User: How can a nanobody grip a helical surface where aromatic and aliphatic side chains lie among charges of both signs? The target is a TetR-like C-terminal domain-containing protein from Gammaproteobacteria.

Target: KDAHQVLFELAYCYHDFAQKHPYRWQLVFEHNMNGAELPEWHAKRIDGMTGMLESLLAQIAPHRTESEVLQASRVLWSGVHGITLLSVDDKFFSSEPIDGKELIDNLISNYLISW

Starting nanobody: QVQLVESGGGLVRTGGSLRLSCAASGSIPSDYIWKWYRQAPGLQREWIATIFDSGRAYYASSVEGRFTGSRENEETVYLYLNNLEPEDTAVYYCEVILYGKKASYWGQGTQVTVSS

This is the structural model for those sequences.
């Protein structure tokens, strides 16, 4: 399957998961341990997801250095996560309705065209 | 080199349905992504659906559950608009895009008008 299509699908699915199951989403992705150590299974899940994103970006742009791929992965992860968090919490603070998935589509589309 | 033509728009009453088509001038390779957008009077163009080569589709929240995108073949996709409301009044556009080569093609749009 094309890496660009996988990237968009994962981002749409991430947002949909958070909207439909906000407490499960918060447990996995927004967990605050209040000083407690993070369980190994939790850390491995996060590592697996970030590794997948890095792998997709490397496939999309094989000419990019490892450092550039890592930077891009952090930008996109942070952007998608941030949009999703604001969407779940209804914190865009706008007089007009805002669709988090539309913002995610816009972010990834513009990033891939520019990058 | 690729031309897209949207069709199927028209005037329909609230609660009605329409089927929009987007037809390409030739076969579109499977690594292109098909998208639907709309632009209502006085508003910015908004993304409403992405249709992947597998036929799976994802939708903006404003249309999810009412609109369905489907892939007919390498040249044509559809957007089924159900339970239409006046807020759905817009020009509807399709796009095919290949991000790896930064190649994007747009249709001229088809008008959908939903009367109360």

Reply: It has to cover the oily groups while accommodating the charges. Every structure and binding effect here is computed, not measured. Numbering runs sequentially along each chain, and replacements are always in the binder.

User: Tyr32 grazes target Gln5, while Phe52 lies against target Gln5, Phe8, Glu9 and Tyr12. Do tyrosine 32 to phenylalanine and phenylalanine 52 to tyrosine make a stronger binder or a weaker one?

Reply: A weaker one, by prediction. No reliable pose emerges to explain why.

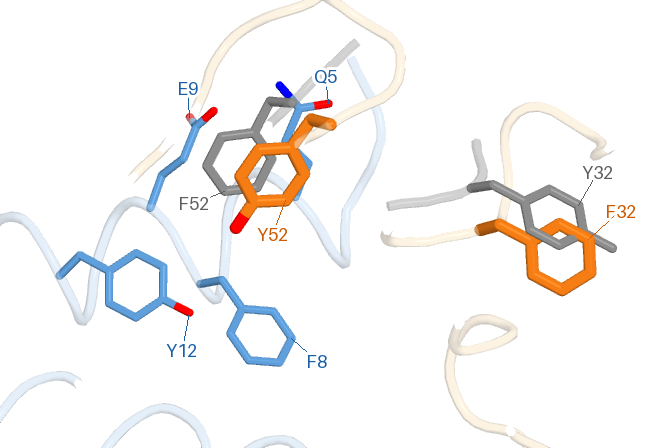
Tyrosine 32 to phenylalanine and phenylalanine 52 to tyrosine, old side chains gray and new orange, with target Gln5, Phe8, Glu9 and Tyr12 blue. Only one of the repeated predictions is pictured each time, with dashes for its possible hydrogen bonds; the text counts only contacts that most of the models share.

User: Would phenylalanine 52 to tyrosine with tyrosine 32 to valine change binding?

Reply: Yes, predicted binding weakens, again without a dependable pose. The shared hydroxyl at 52 may be costly to bury, but neither round isolates it.

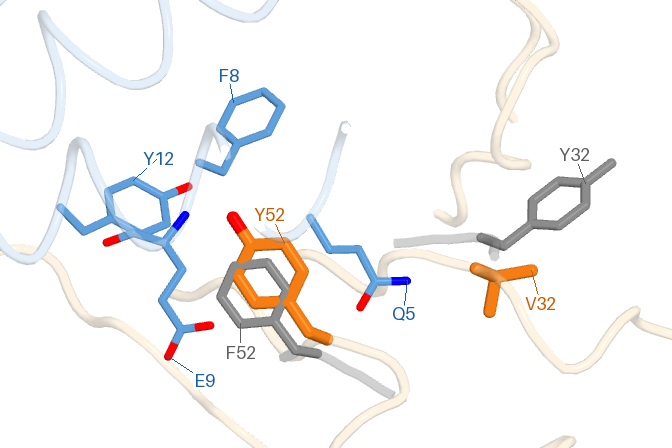
Tyrosine 32 to valine and phenylalanine 52 to tyrosine, with target Gln5, Phe8, Glu9 and Tyr12.

User: Asp31 brushes target Asp2. With aspartate 31 to histidine, is the complex more or less stable?

Reply: Less stable, as modelled. Its geometry is uncertain, leaving the cause open.

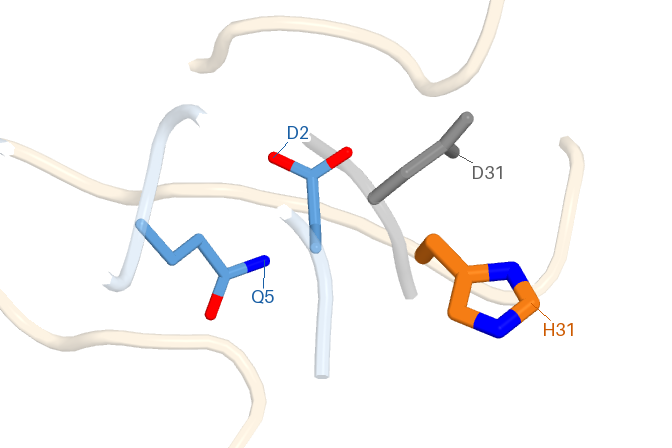
Aspartate 31 to histidine, with target Asp2 and Gln5.

User: Arg56 forms a salt bridge with target Glu9. Tyr99 touches target His4, Phe8, Leu112 and Ile113 and hydrogen-bonds to Ser109. Is binding stronger or weaker with arginine 56 to lysine and tyrosine 99 to aspartate?

Reply: Predicted weaker, with no trustworthy placement. A carboxylate probably suits that oily patch poorly, though the lysine may contribute.

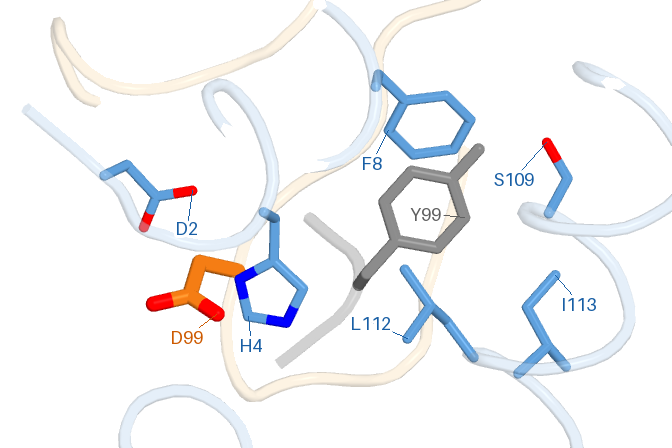
Tyrosine 99 to aspartate, with target His4, Phe8, Ser109, Leu112 and Ile113.

User: Would tyrosine 99 to proline alone alter binding?

Reply: Yes, computed binding weakens. The pose is unresolved, but proline lacks the aromatic ring's reach and may distort CDR3.

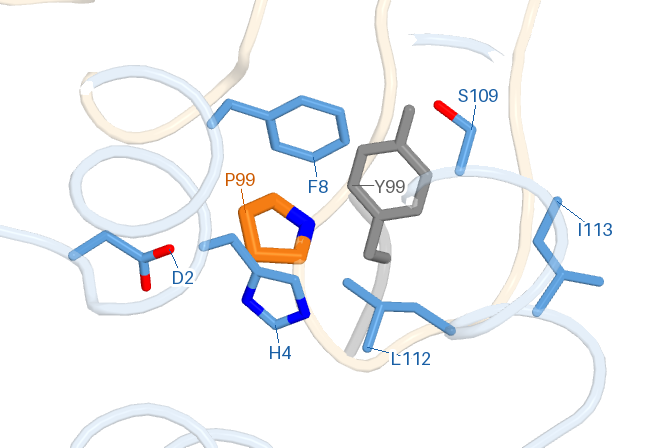
Tyrosine 99 to proline, with target His4, Phe8, Ser109, Leu112 and Ile113.

User: Thr50 touches and hydrogen-bonds to target Tyr12. Does threonine 50 to phenylalanine make the complex more or less stable?

Reply: Less stable, by prediction. With no reliable structure, crowding by the ring is only a guess.

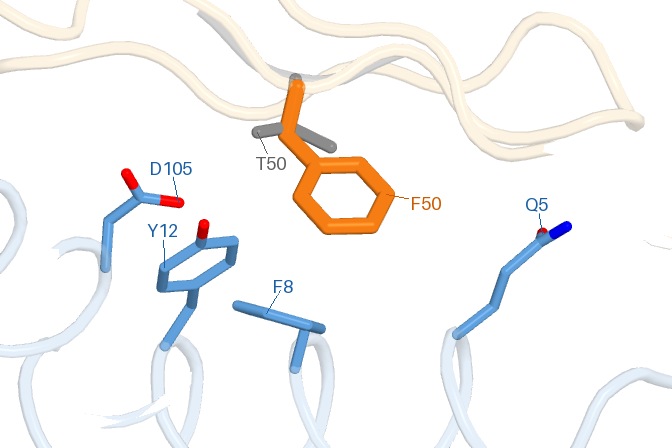
Threonine 50 to phenylalanine, with target Phe8, Tyr12 and Asp105.

User: Asp53 makes a backbone hydrogen bond with target Gln5. Does aspartate 53 to histidine give a stronger or weaker binder?

Reply: A weaker one is predicted, too uncertainly placed to explain. The starting nanobody remains the current lead.

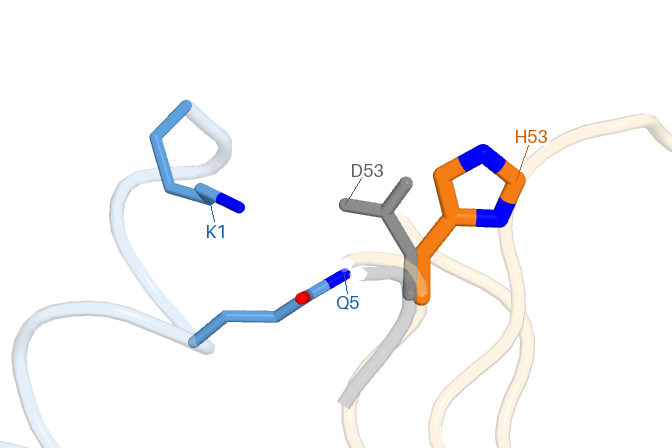
Aspartate 53 to histidine, with target Lys1 and Gln5.

User: In CDR3, Ile97 skims target Ile113, and Tyr99 bonds to target Ser109 beside the oily patch. Would isoleucine 97 to leucine with tyrosine 99 to phenylalanine change binding?

Reply: Yes, predicted binding is far stronger, making this the current lead. Leu97 rests against target Ser109 and Ile113. Phe99 gives up the hydrogen bond but still covers target His4, Phe8 and Leu112. A better nonpolar fit seems likely, though neither replacement can take sole credit.

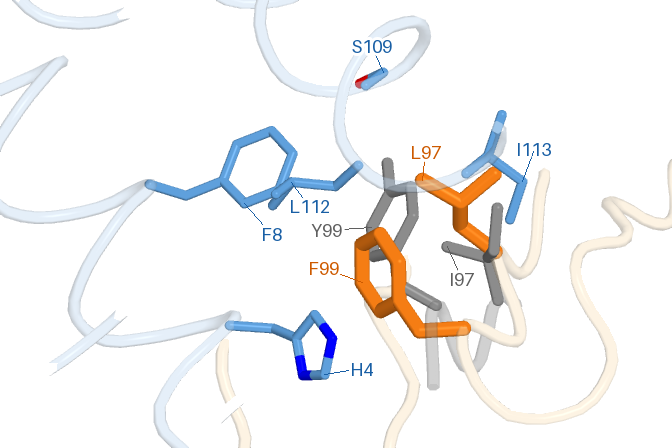
Isoleucine 97 to leucine and tyrosine 99 to phenylalanine, with target His4, Phe8, Ser109, Leu112 and Ile113.

User: Asp31 now grazes target Asp2 and His4. With aspartate 31 to lysine, is the complex more or less stable?

Reply: More stable, as modelled, so the replacement is kept. Lys31 forms a salt bridge with target Asp2, plausibly turning repulsion into attraction, as the shorter, mostly neutral histidine may not. Elsewhere some contacts lapse, while binder Thr50 and Ser54 gain hydrogen bonds to target Asp105 and Gln5, respectively.

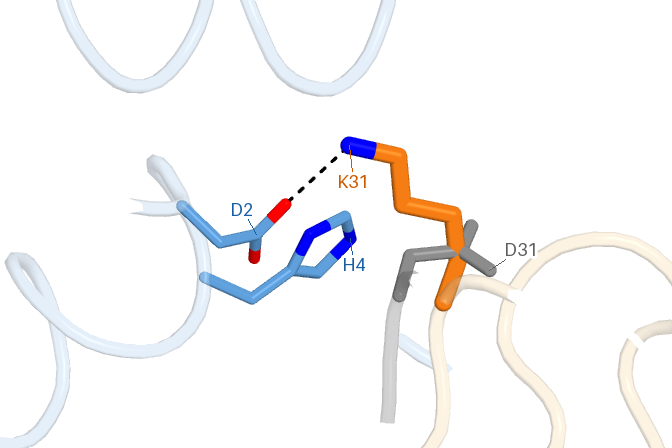
Aspartate 31 to lysine, with target Asp2 and His4.

User: Arg56 in CDR2 now sits near target Lys1. Does arginine 56 to aspartate give a stronger or weaker binder?

Reply: A far stronger one, by prediction, and it becomes the current lead. Asp56 hydrogen-bonds to target Gln5. That bond and relief from repulsion by target Lys1 apparently outweigh having target Glu9 nearby and losing binder Phe52's contact with target Tyr12.

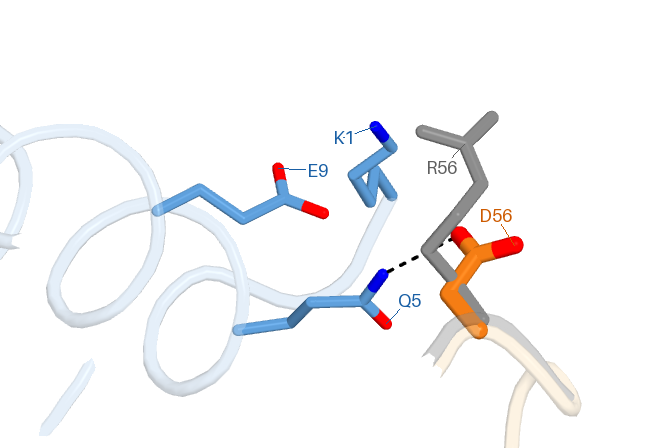
Arginine 56 to aspartate, with target Lys1, Gln5 and Glu9.

User: Leu97 touches target Ser109 and Ile113. Lys102, near target Arg64, touches target Ile113 and hydrogen-bonds to the Trp115 backbone. Would leucine 97 to tryptophan with lysine 102 to valine alter binding?

Reply: Yes, computed binding is far weaker. Trp97 meets target Leu112 and Ile113, Val102 lacks the hydrogen bond, and binder Phe99 leaves target Phe8. Tryptophan's bulk, the lost bond or both could be responsible.

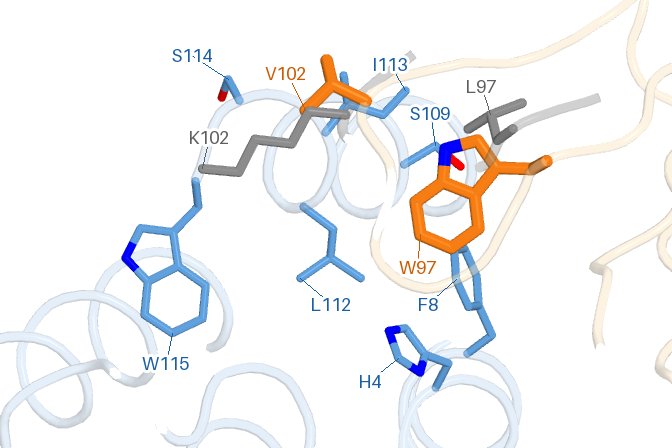
Leucine 97 to tryptophan and lysine 102 to valine, with target Phe8, Leu112, Ile113 and Trp115.

User: Asp53 now only brushes target Gln5. Does aspartate 53 to asparagine make the complex more or less stable?

Reply: About equally stable, by prediction. Asn53 holds no lasting contact, so charge here seems unimportant.

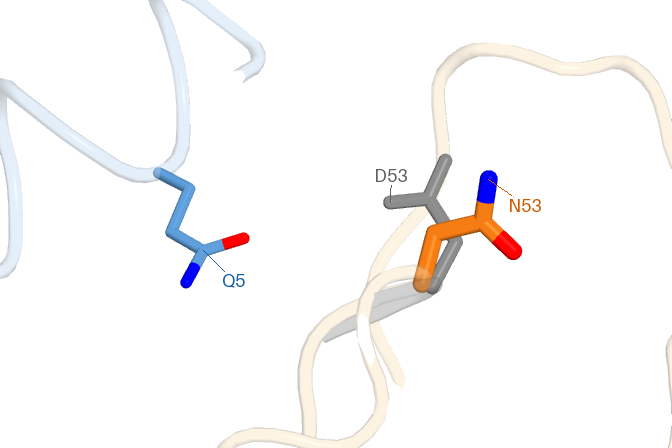
Aspartate 53 to asparagine, with target Gln5.

User: Ser30 in CDR1 has no regular target partner. Is binding stronger or weaker with serine 30 to aspartate?

Reply: Neither; modelled binding is comparable. Asp30 is also unengaged, which probably explains it.

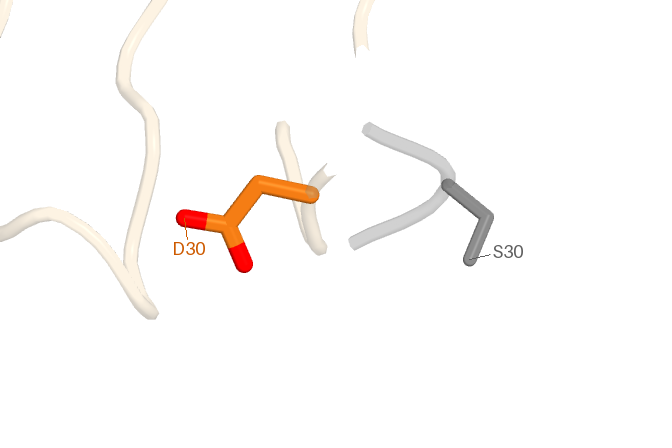
Serine 30 to aspartate, with no target residue close enough to draw.

User: Tyr32 now makes no persistent contact. Would tyrosine 32 to asparagine change binding?

Reply: No, essentially no change is predicted. Asn32 also stays off the target, suggesting the ring is dispensable in this design.

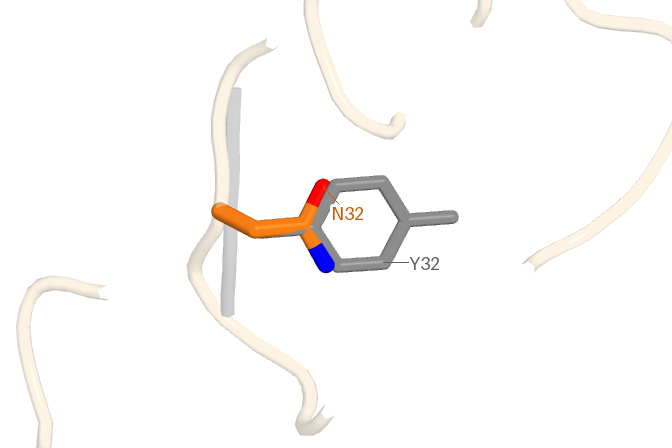
Tyrosine 32 to asparagine, with no target residue in drawing range.

User: Asp56 bonds to target Gln5, and Lys102 reaches target Ile113 and Trp115. With aspartate 56 to serine and lysine 102 to tyrosine, is the complex more or less stable?

Reply: Less stable, as computed. Ser56 keeps its bond, while Tyr102 trades lysine's contacts for target Ser114. That points toward position 102, although this round cannot separate the two.

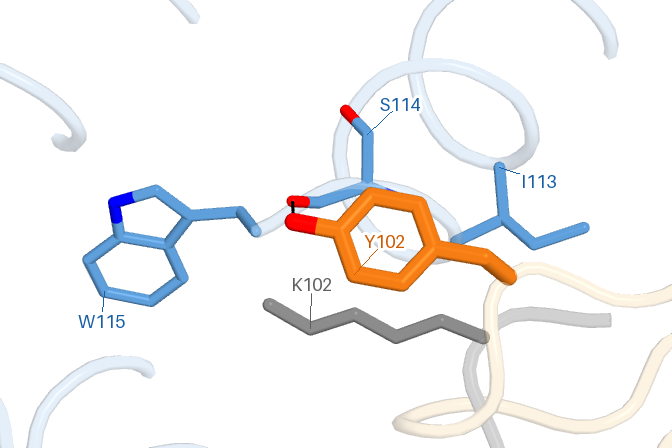
Lysine 102 to tyrosine, with target Ile113, Ser114 and Trp115.

User: Pro29 has no consistent target contact. Does proline 29 to serine give a stronger or weaker binder?

Reply: Neither; predicted binding is similar, presumably because Ser29 finds no partner either. The current lead stands.

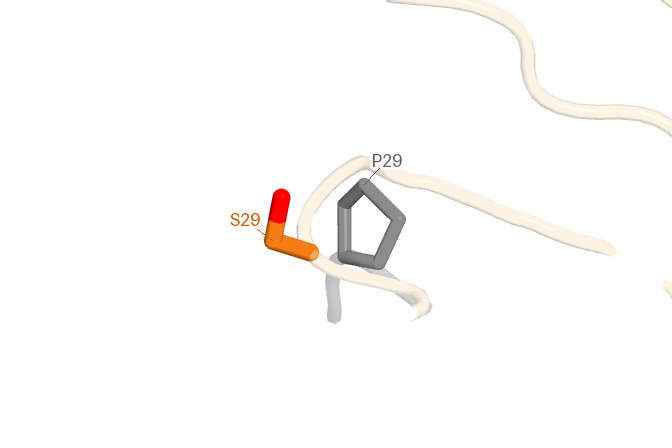
Proline 29 to serine, with no target residue near enough to show.

User: Which design comes out best overall?

Reply: The one combining aspartate 31 to lysine, arginine 56 to aspartate, isoleucine 97 to leucine and tyrosine 99 to phenylalanine. Its interface is confidently modelled, and its predicted binding far exceeds the starting nanobody's.

Final nanobody: QVQLVESGGGLVRTGGSLRLSCAASGSIPSKYIWKWYRQAPGLQREWIATIFDSGDAYYASSVEGRFTGSRENEETVYLYLNNLEPEDTAVYYCEVLLFGKKASYWGQGTQVTVSS

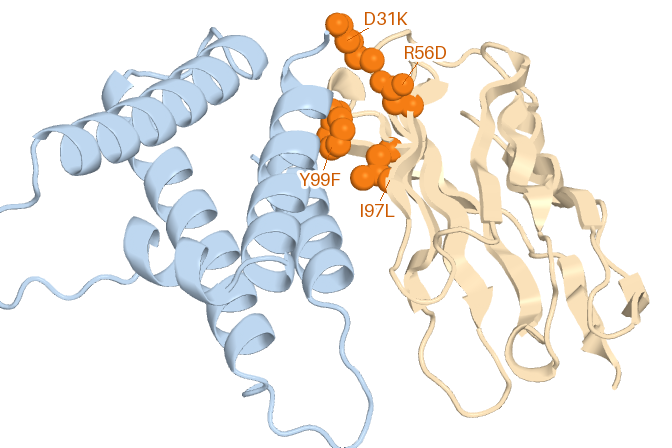
The final complex, target pale blue and binder pale orange, with replaced side chains as orange spheres.

User: What does this target want from a binder?

Reply: The predictions favor a nonpolar center, with binder Leu97 and Phe99 covering target His4, Phe8, Leu112 and Ile113, and binder Ile33 and Phe52 also meeting target Phe8.

Around it, they favor a positive side chain at binder position 31 for target Asp2, a short hydrogen-bonding one at 56 for target Gln5, and probably lysine at 102. Binder Lys35 and Trp47 engage target Asp105, binder Tyr58 meets target Glu9 and Tyr12, and binder Glu64 pairs with target Lys101, though no replacement tests these.

In the binder, they discourage proline at 99, phenylalanine at 50 and histidine at 31 or 53. Paired replacements also cast doubt on tyrosine at 52, tryptophan at 97 and aspartate at 99.